Substitutions in a minibinder designed against MraZ

The target was the transcriptional regulator MraZ from Actinomycetota, possibly a single domain of it: MEENHDAPMLLGQYDHTIDDKNRLTLPARFRQSFAGGAVVTRGMDGCLVVYPREQWTRLADAVRSHDSFKTDSRRMQRFFFAAAAEDSPDKQGRIVVPSALLETAGIDREVVVAGVLDHLEIWDRGAWRQEMQLVEGSAEDVAQRLATTRD

The starting design was a 64-residue minibinder with three helices: MIYTEEDLKKALDIAVENFPEYEPVLRKLYEAHKKLHGKDIFAYMPAMRLMILWAQNKEKKKQQ

Folding the sequences together gives this model.
Amino acid sequence: MEENHDAPMLLGQYDHTIDDKNRLTLPARFRQSFAGGAVVTRGMDGCLVVYPREQWTRLADAVRSHDSFKTDSRRMQRFFFAAAAEDSPDKQGRIVVPSALLETAGIDREVVVAGVLDHLEIWDRGAWRQEMQLVEGSAEDVAQRLATTRD
Amino acid sequence: MIYTEEDLKKALDIAVENFPEYEPVLRKLYEAHKKLHGKDIFAYMPAMRLMILWAQNKEKKKQQ
């Protein structure tokens, strides 16, 4: 129990590749977090996301408990779960990424794996560069709004 | 994805712990999102992501 609570936070950015069998080698520092399994699905920004099995279960439970009787809640649940694929990393720390997910994210071979606390994002390397420009611009936009906002 | 204000604060604390030299900007981002998006639970995920990715990218550029 304590070791799961002390698991490393998922931080850092790593250049990797998808091999000919659609496998992604997880960065070594993240592998223990995925020892119980990994769930890959679509991200909200044109990437893929990878959750440790334990985090996925907590997230899925939270989504299910959020007013499942409303139509928007059901559409979100279908979108969120429909593309999800579970895998267990092999002895080299590799997970299989379904080709359909790679296609939706525009991923060929070269990727960036970025840790975002409780999950990973997998990006096509070219798309990653564009996303980081948006991240920097968004931070600048927030700073400008605060500088011009009256009390 | 459903995140709470507590999750946003936890993300700030983690970001500051791992990237302490960027604390002033990280706190600005946190306060801006809390002020602008604090009542929309779906807005916290982008805010948490922004703080973390911005800090990671700044650290990566510094090391290059």
């Amino acid at each position: 129990m304590e070791e799961n609570h002390d698991a490393p936070m998922l931080l850092g950015q790593y250049d990797h590749t998808i091999d000919d069998k659609n496998r992604l080698t997880l960065p070594a520092r993240f592998r223990q977090s995925f020892a119980g399994g990994a769930v890959v699905t679509r991200g909200m920004d044109g990437c893929l996301v990878v959750y440790p099995r334990e985090q996925w279960t907590r997230l899925a439970d939270a989504v299910r408990s959020h007013d499942s009787f409303k139509t928007d809640s059901r559409r979100m649940q279908r979108f969120f779960f429909a593309a999800a694929a579970e895998d267990s990393p092999d002895k080299q720390g590799r997970i299989v990424v379904p080709s359909a997910l790679l296609e939706t994210a525009g991923i060929d071979r070269e990727v960036v794996v970025a840790g975002v606390l409780d999950h990973l994002e997998i990006w096509d390397r070219g798309a990653w560069r564009q996303e980081m420009q948006l991240v920097e611009g968004s931070a600048e936009d927030v700073a400008q709004r605060l500088a011009t906002t009256r009390d | 994805m459903i995140y709470t204000e507590e999750d946003l604060k936890k993300a700030l604390d983690i970001a500051v712990e791992n990237f302490p030299e960027y604390e002033p900007v990280l706190r600005k981002l946190y306060e801006a999102h809390k002020k602008l998006h604090g009542k929309d639970i779906f807005a916290y995920m982008p805010a948490m992501r922004l703080m973390i990715l911005w800090a990671q990218n700044k650290e990566k550029k510094k090391q290059q």

On MraZ, the modelled site included a helical stretch from Trp128 to Leu146, a strand and loop from Gly115 to Glu121, and the segment from Met9 to Gln13. The binder's third helix lay across these, with its second helix near target Val142 and its N-terminus near target Leu59. Every structure and outcome here came from computation, and no affinity was measured. Each mutant was compared with the template, the best design up to that point. Substitutions always refer to the binder.

1. The first mutant was N18Q/F42M/Q56F. Asn18 had rested on target Leu11, Phe42 had grazed target His66, and Gln56, in the third helix, had hydrogen-bonded to the backbone of target Gly115. The mutant ranked far worse and gave no reliable pose. Phenylalanine cannot make that side-chain hydrogen bond, which may have contributed.

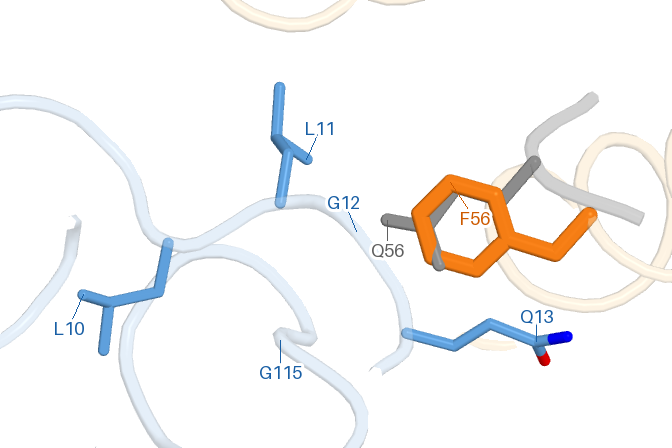
Q56F near target Gly12, Gln13 and Gly115, with the old side chain gray, the new one orange and target residues blue. Only one of the repeated predictions is pictured each time, with dashes for its possible hydrogen bonds; some don't hold up in repeat predictions, and the text doesn't count them.

2. M45F/R49M/N57F altered the third helix, where Met45 had touched target Met44, Asn57 had touched target Met132, and Arg49 had formed salt bridges with target Asp45, Glu121 and Glu131. It was predicted to destabilize the complex severely, and its placement was uncertain. Methionine probably left that acidic cluster without a compensating charge.

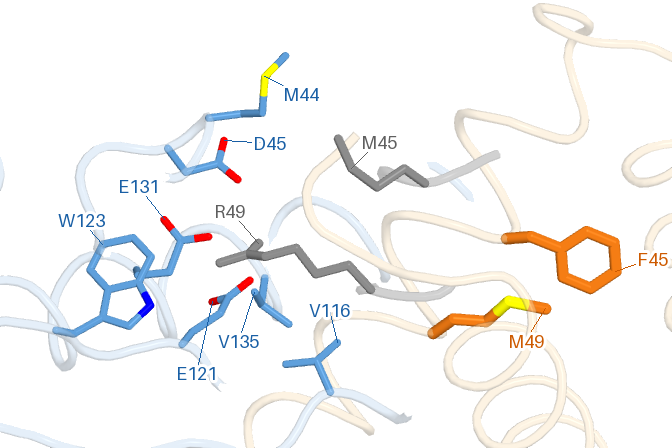
R49M and M45F, overlaid on the earlier pose, near target Met44, Asp45, Glu121 and Glu131.

3. In L53N/N57S, the outgoing Leu53 had lain against target Trp128, Met132 and Val135, and Asn57 against the same methionine. The pair was predicted to be strongly deleterious, with no dependable binding mode. Placing a polar amide on such a hydrophobic patch was a plausible cost, although the serine may have mattered too.

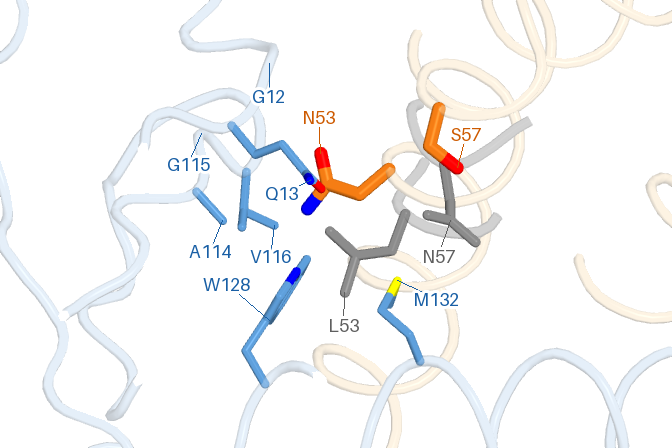
L53N and N57S near target Val116, Trp128 and Met132.

4. H33I/F42T replaced peripheral residues, since His33 had only brushed target Val142 and Phe42 target His66. This mutant ranked much worse and could not be placed reliably. Such light contacts did not explain the loss. Both new residues are beta-branched, however, and might have suited their helices poorly.

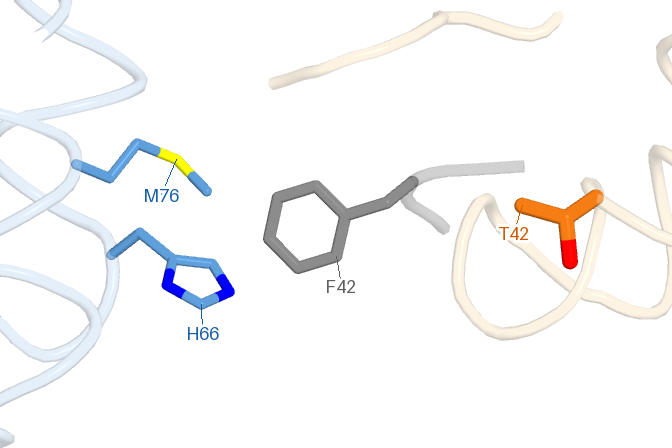
F42T, overlaid on the earlier pose, near target His66 and Met76.

5. K28R/L36I made conservative changes in the second helix. Lys28 had leaned on target Leu146, while Leu36 had scarcely reached target Arg145. The mutant ranked worse, again without a trustworthy pose. Charge and hydrophobicity were preserved, so shape may have mattered, but the contacts offered no clear cause.

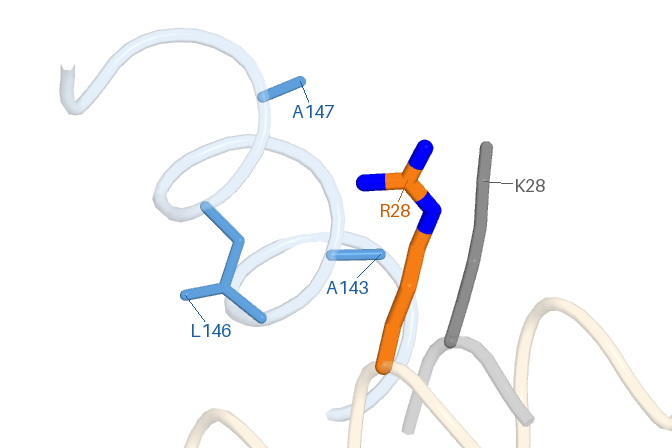
K28R near target Ala143, Leu146 and Ala147.

6. Next came F19W/P46D/W54Y. Neither Phe19, in a loop, nor Pro46, in the third helix, had made a steady target contact, and Trp54 had sat on target Ala139. The combination was predicted to stabilize the complex greatly and became the template. Trp19 now reached target Leu11, which binder Asn18 and Ile52 no longer packed against, and Tyr54 covered target Glu136 as well as Ala139. Binder Met1 gained contacts with target Gln55, Leu117 and Asp118. Asp46 lay close to target Asp45, an unfavorable pairing of like charges. Better aromatic packing or removal of a helical proline may have outweighed it, but no substitution was tested alone.

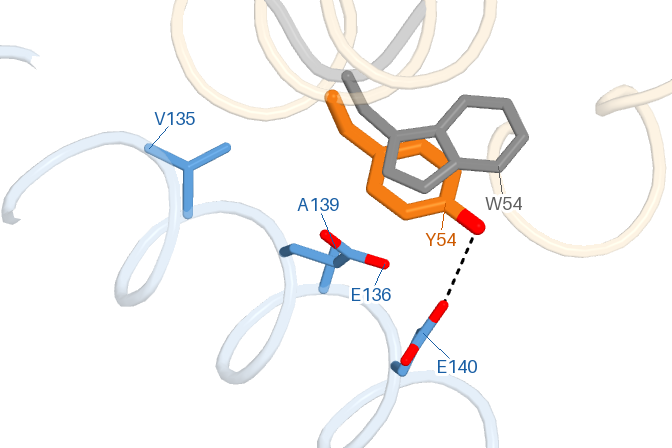
W54Y near target Glu136, Ala139 and Glu140.

7. V25Y/M45F/M48L was built on this new template, in which Val25 had grazed target Ala139 and Ala143, Met45 had contacted target Met44 and Phe80, and Met48 had contacted target Leu117. It ranked far worse and had no convincing pose. The added rings may have crowded the interface, consistent with the earlier mutant containing M45F.

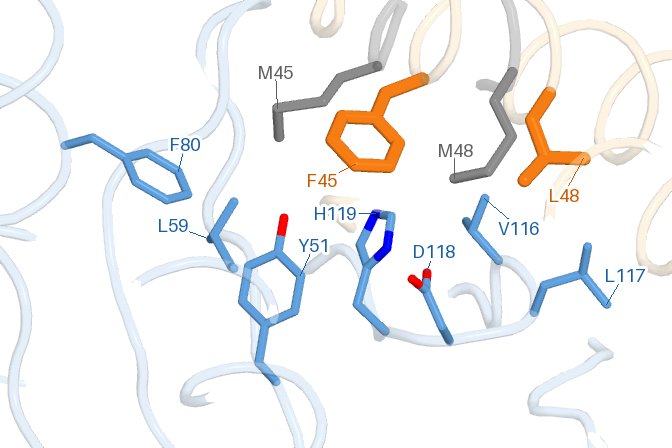
M45F and M48L near target Leu59, Phe80 and Leu117.

8. Before Y3N/K28E/K58H, Tyr3 had hydrogen-bonded to target Tyr51 and Asp118 and rested on target Leu59. Lys28 had touched target Ala143, and Lys58 had paired with target Glu136 and Glu140. The prediction was a large destabilization. Asn3 made no steady contact, Glu28 lay on target Leu146, and His58 kept a hydrogen bond to Glu136 but no salt bridge. Both the lost N-terminal anchoring and the weaker charge pairing could have been responsible.

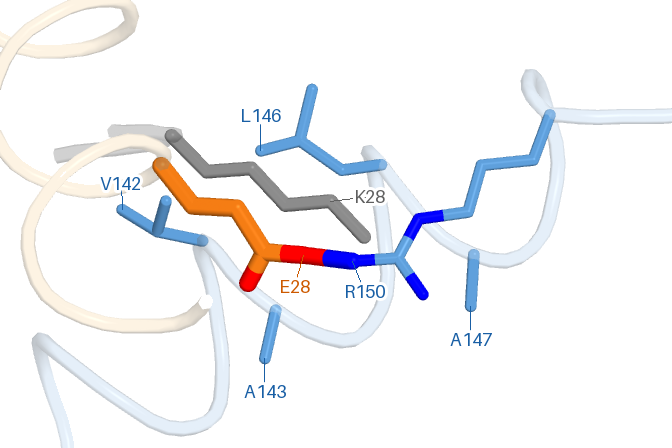
K28E near target Ala143, Leu146 and Arg150.

9. Y3F/D40S/I52V removed the Tyr3 hydroxyl that had bonded to target Tyr51 and Asp118. It also replaced Asp40, a loop residue hydrogen-bonded to target Ser73, and shortened Ile52, which had packed against target Val116 and Leu117. The set was predicted to be deleterious. Phe3 settled on target Arg58, Leu59 and Ala62, Val52 kept the same partners, and Ser40 had no steady contact. Packing apparently did not make up for the missing hydrogen bonds.

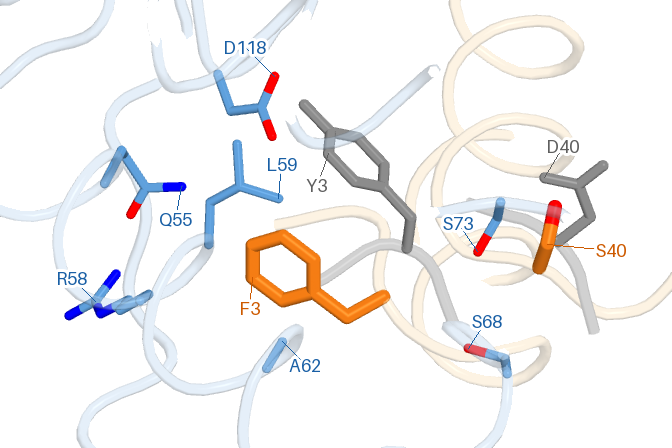
Y3F and D40S near target Leu59, Ala62, Ser73 and Asp118.

10. I2E/Y54D introduced acids where Ile2 had touched target Arg58 and Ala62, and Tyr54 had covered target Glu136 and Ala139. It ranked far below the template, and the pose was unresolved. Aspartate at 54 removed the ring and put negative charge near target glutamates, a likely mismatch.

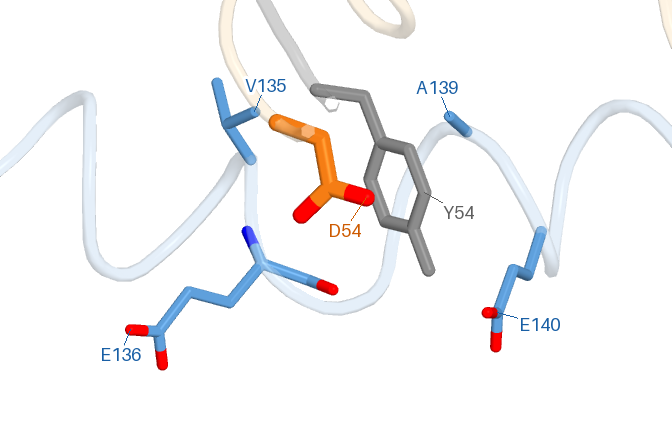
Y54D near target Glu136, Ala139 and Glu140.

11. D40N/Q56N/K61R exchanged polar residues for close relatives. Asp40 had bonded to target Ser73, Gln56 to the backbone of target Gly12, and Lys61 had formed a salt bridge with target Glu136. The complex was predicted to be much less stable, with no well-defined pose. Asparagine kept the amide at 56 but may have been too short to reach the backbone.

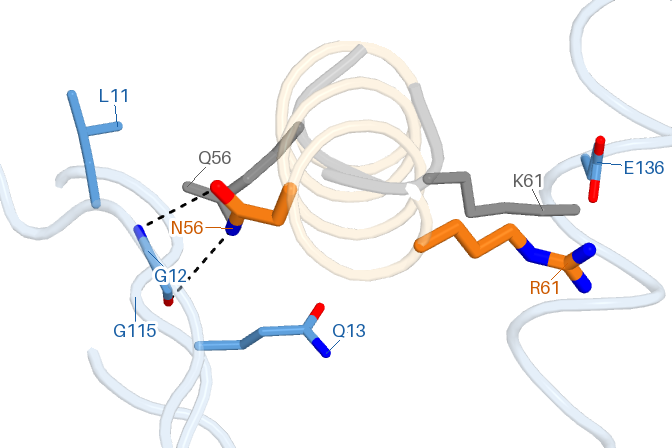
Q56N and K61R near target Gly12, Gly115 and Glu136.

12. W19F/K61E restored the original loop residue in place of Trp19, which had contacted target Leu11, and reversed the charge that had paired with target Glu136. This was predicted to be highly deleterious. Neither new residue held a steady contact, and the binder shifted, its second helix leaving target Ala139 for Ala143 and Arg150. Lost packing, charge repulsion or both may have moved it.

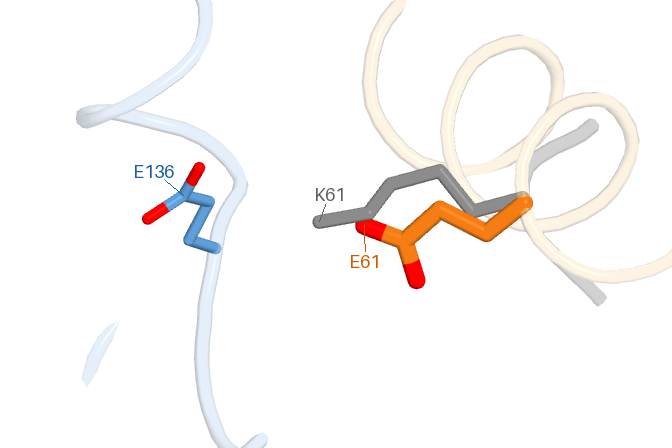
K61E near target Glu136.

13. In I2V/K39Q/I52G, Ile2 had lain on target Arg58 and Ala62, Lys39 had lacked a steady partner, and Ile52 had covered target Val116 and Leu117. The ranking was far worse, and no credible pose emerged. Glycine removes the hydrophobic side chain and tends to weaken helices, making I52G a reasonable suspect.

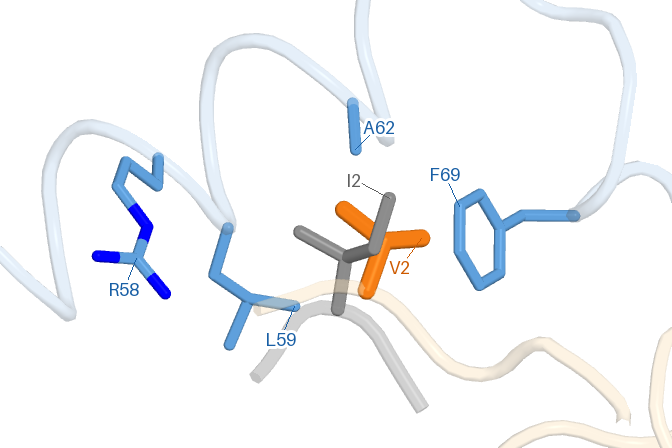
I2V, overlaid on the earlier pose, near target Arg58, Leu59 and Ala62.

14. A11T/H37A changed Ala11, in the first helix, which had only just reached target Leu117, and His37, in the second, which had no steady target contact. The mutant was predicted to be beneficial and took over as the template. Thr11 packed against Leu117, while Ala37 remained out of contact. Binder Met1 lost its contacts with target Gln55 and Leu117, and Tyr3 its bond to target Tyr51. A modestly larger side chain at 11 may have filled a gap, though an indirect effect of H37A could not be excluded.

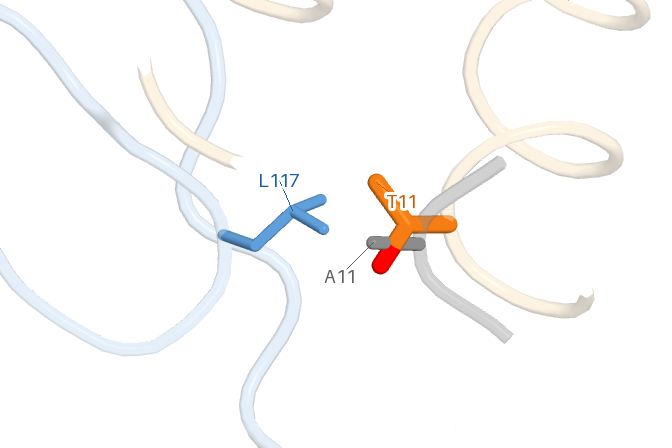
A11T near target Leu117.

15. Y3I/R49E/Q56L replaced Tyr3, bonded to target Asp118, Arg49, paired with target Asp45, Glu121 and Glu131, and Gln56, bonded to the backbone of target Gly12 and Gly115. A severe destabilization was predicted, without a reliable pose. Glutamate would likely be repelled by the acidic cluster, and neither aliphatic side chain could supply the former hydrogen bonds.

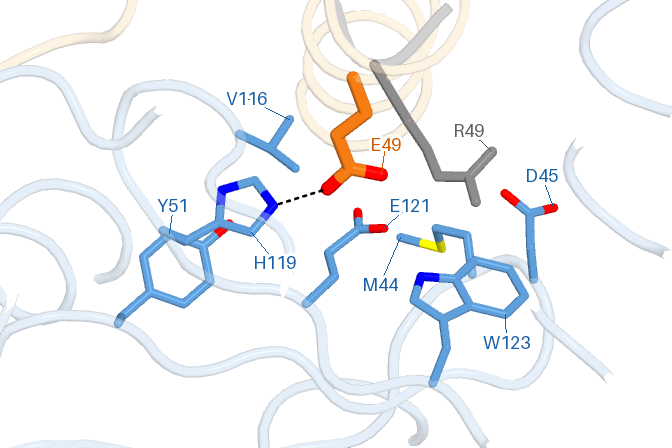
R49E near target Asp45, Val116 and Glu121.

16. T11Y/K39T enlarged Thr11, which had rested on target Leu117, and shortened Lys39, which had skimmed target Ser68 and Phe69. It ranked much worse. Tyr11 still touched Leu117, but Thr39 had no steady contact, binder Val25 left target Ala143, and binder Gln56 lost its bond to target Gly12. The ring may have been too bulky for a space that accommodated threonine.

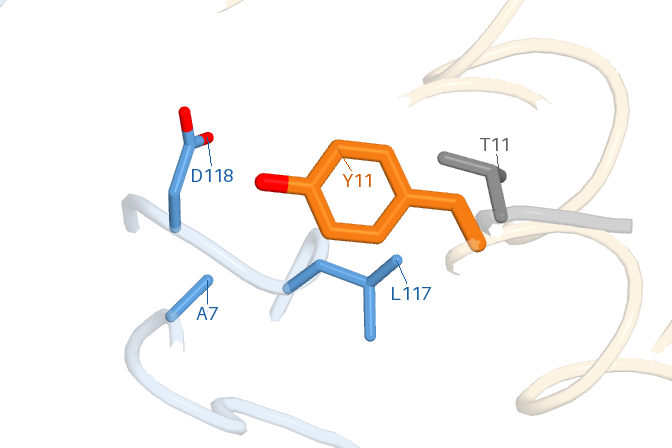
T11Y near target Ala7, Leu117 and Asp118.

17. In Y3F/N18S/F42Y, Tyr3 had bonded to target Asp118, Asn18 had grazed target Leu11, and Phe42 had packed against target Met76. This mutant ranked worse than the template. Phe3 lay on target Leu59 and Ala62 without the hydrogen bond, Ser18 still grazed Leu11, and Tyr42 contacted target Met44 instead. As in the other Y3F mutant, the missing hydroxyl was a possible cause.

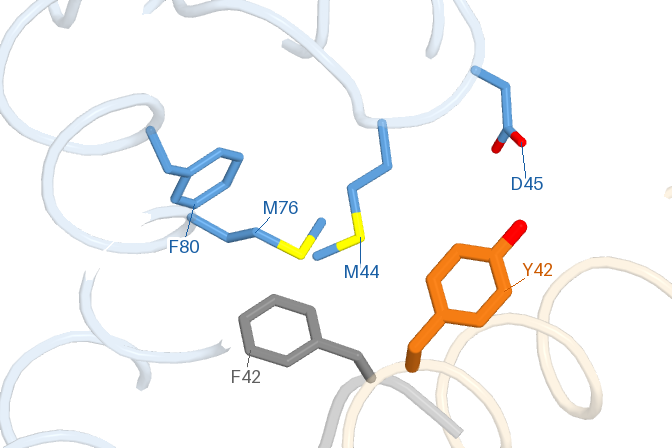
F42Y near target Met44, Met76 and Phe80.

18. I14V/K28Y/L29I replaced Ile14, which had contacted target Met9 and Leu117, Lys28, on target Ala143 and Leu146, and Leu29, on target Ala139 and Val142. It was predicted to be strongly deleterious. Tyr28 kept the same partners, but Val14 lost Leu117 and Ile29 lost Ala139. Farther away, binder Lys58 lost its salt bridge to target Glu136. Small changes in length and branching may have loosened the wider interface.

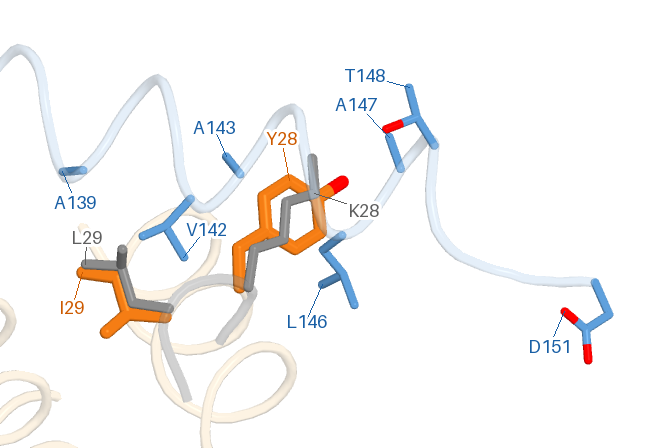
K28Y and L29I near target Ala139, Val142, Ala143 and Leu146.

The best design was mutant 14, carrying A11T/F19W/H37A/P46D/W54Y. It ranked far better than the start, and its interface was predicted with confidence: MIYTEEDLKKTLDIAVENWPEYEPVLRKLYEAHKKLAGKDIFAYMDAMRLMILYAQNKEKKKQQ

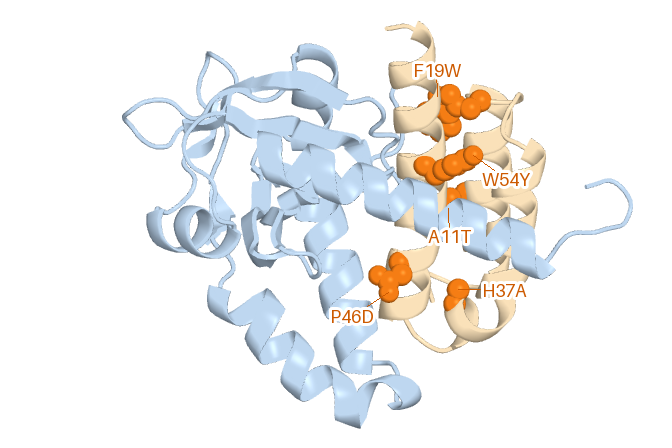
The final complex, with the target pale blue, the binder pale orange and side chains that differ from the start as orange spheres.

Because substitutions were always combined, preferences at individual positions remained inferences. The predictions favored a third helix matched to both the charged and hydrophobic parts of MraZ. Binder Arg49 met target Asp45, Glu121 and Glu131, while binder Lys58 and Lys61 met target Glu136. Aliphatic residues at binder positions 48, 50, 52 and 53 covered target Val116, Leu117, Met132 and Val135. Binder Gln56 supplied an amide long enough to reach the target backbone, and Tyr54 a ring over target Ala139.

Around that helix, the predictions favored binder Tyr3 bonding to target Asp118, Trp19 on target Leu11, Thr11 and Ile14 against target Leu117, and Leu29 against target Ala139 and Val142. They disfavored mutants with acids at binder positions 49, 54 or 61, rings at 11, 25 or 45, or shorter side chains at 52, 53 or 56.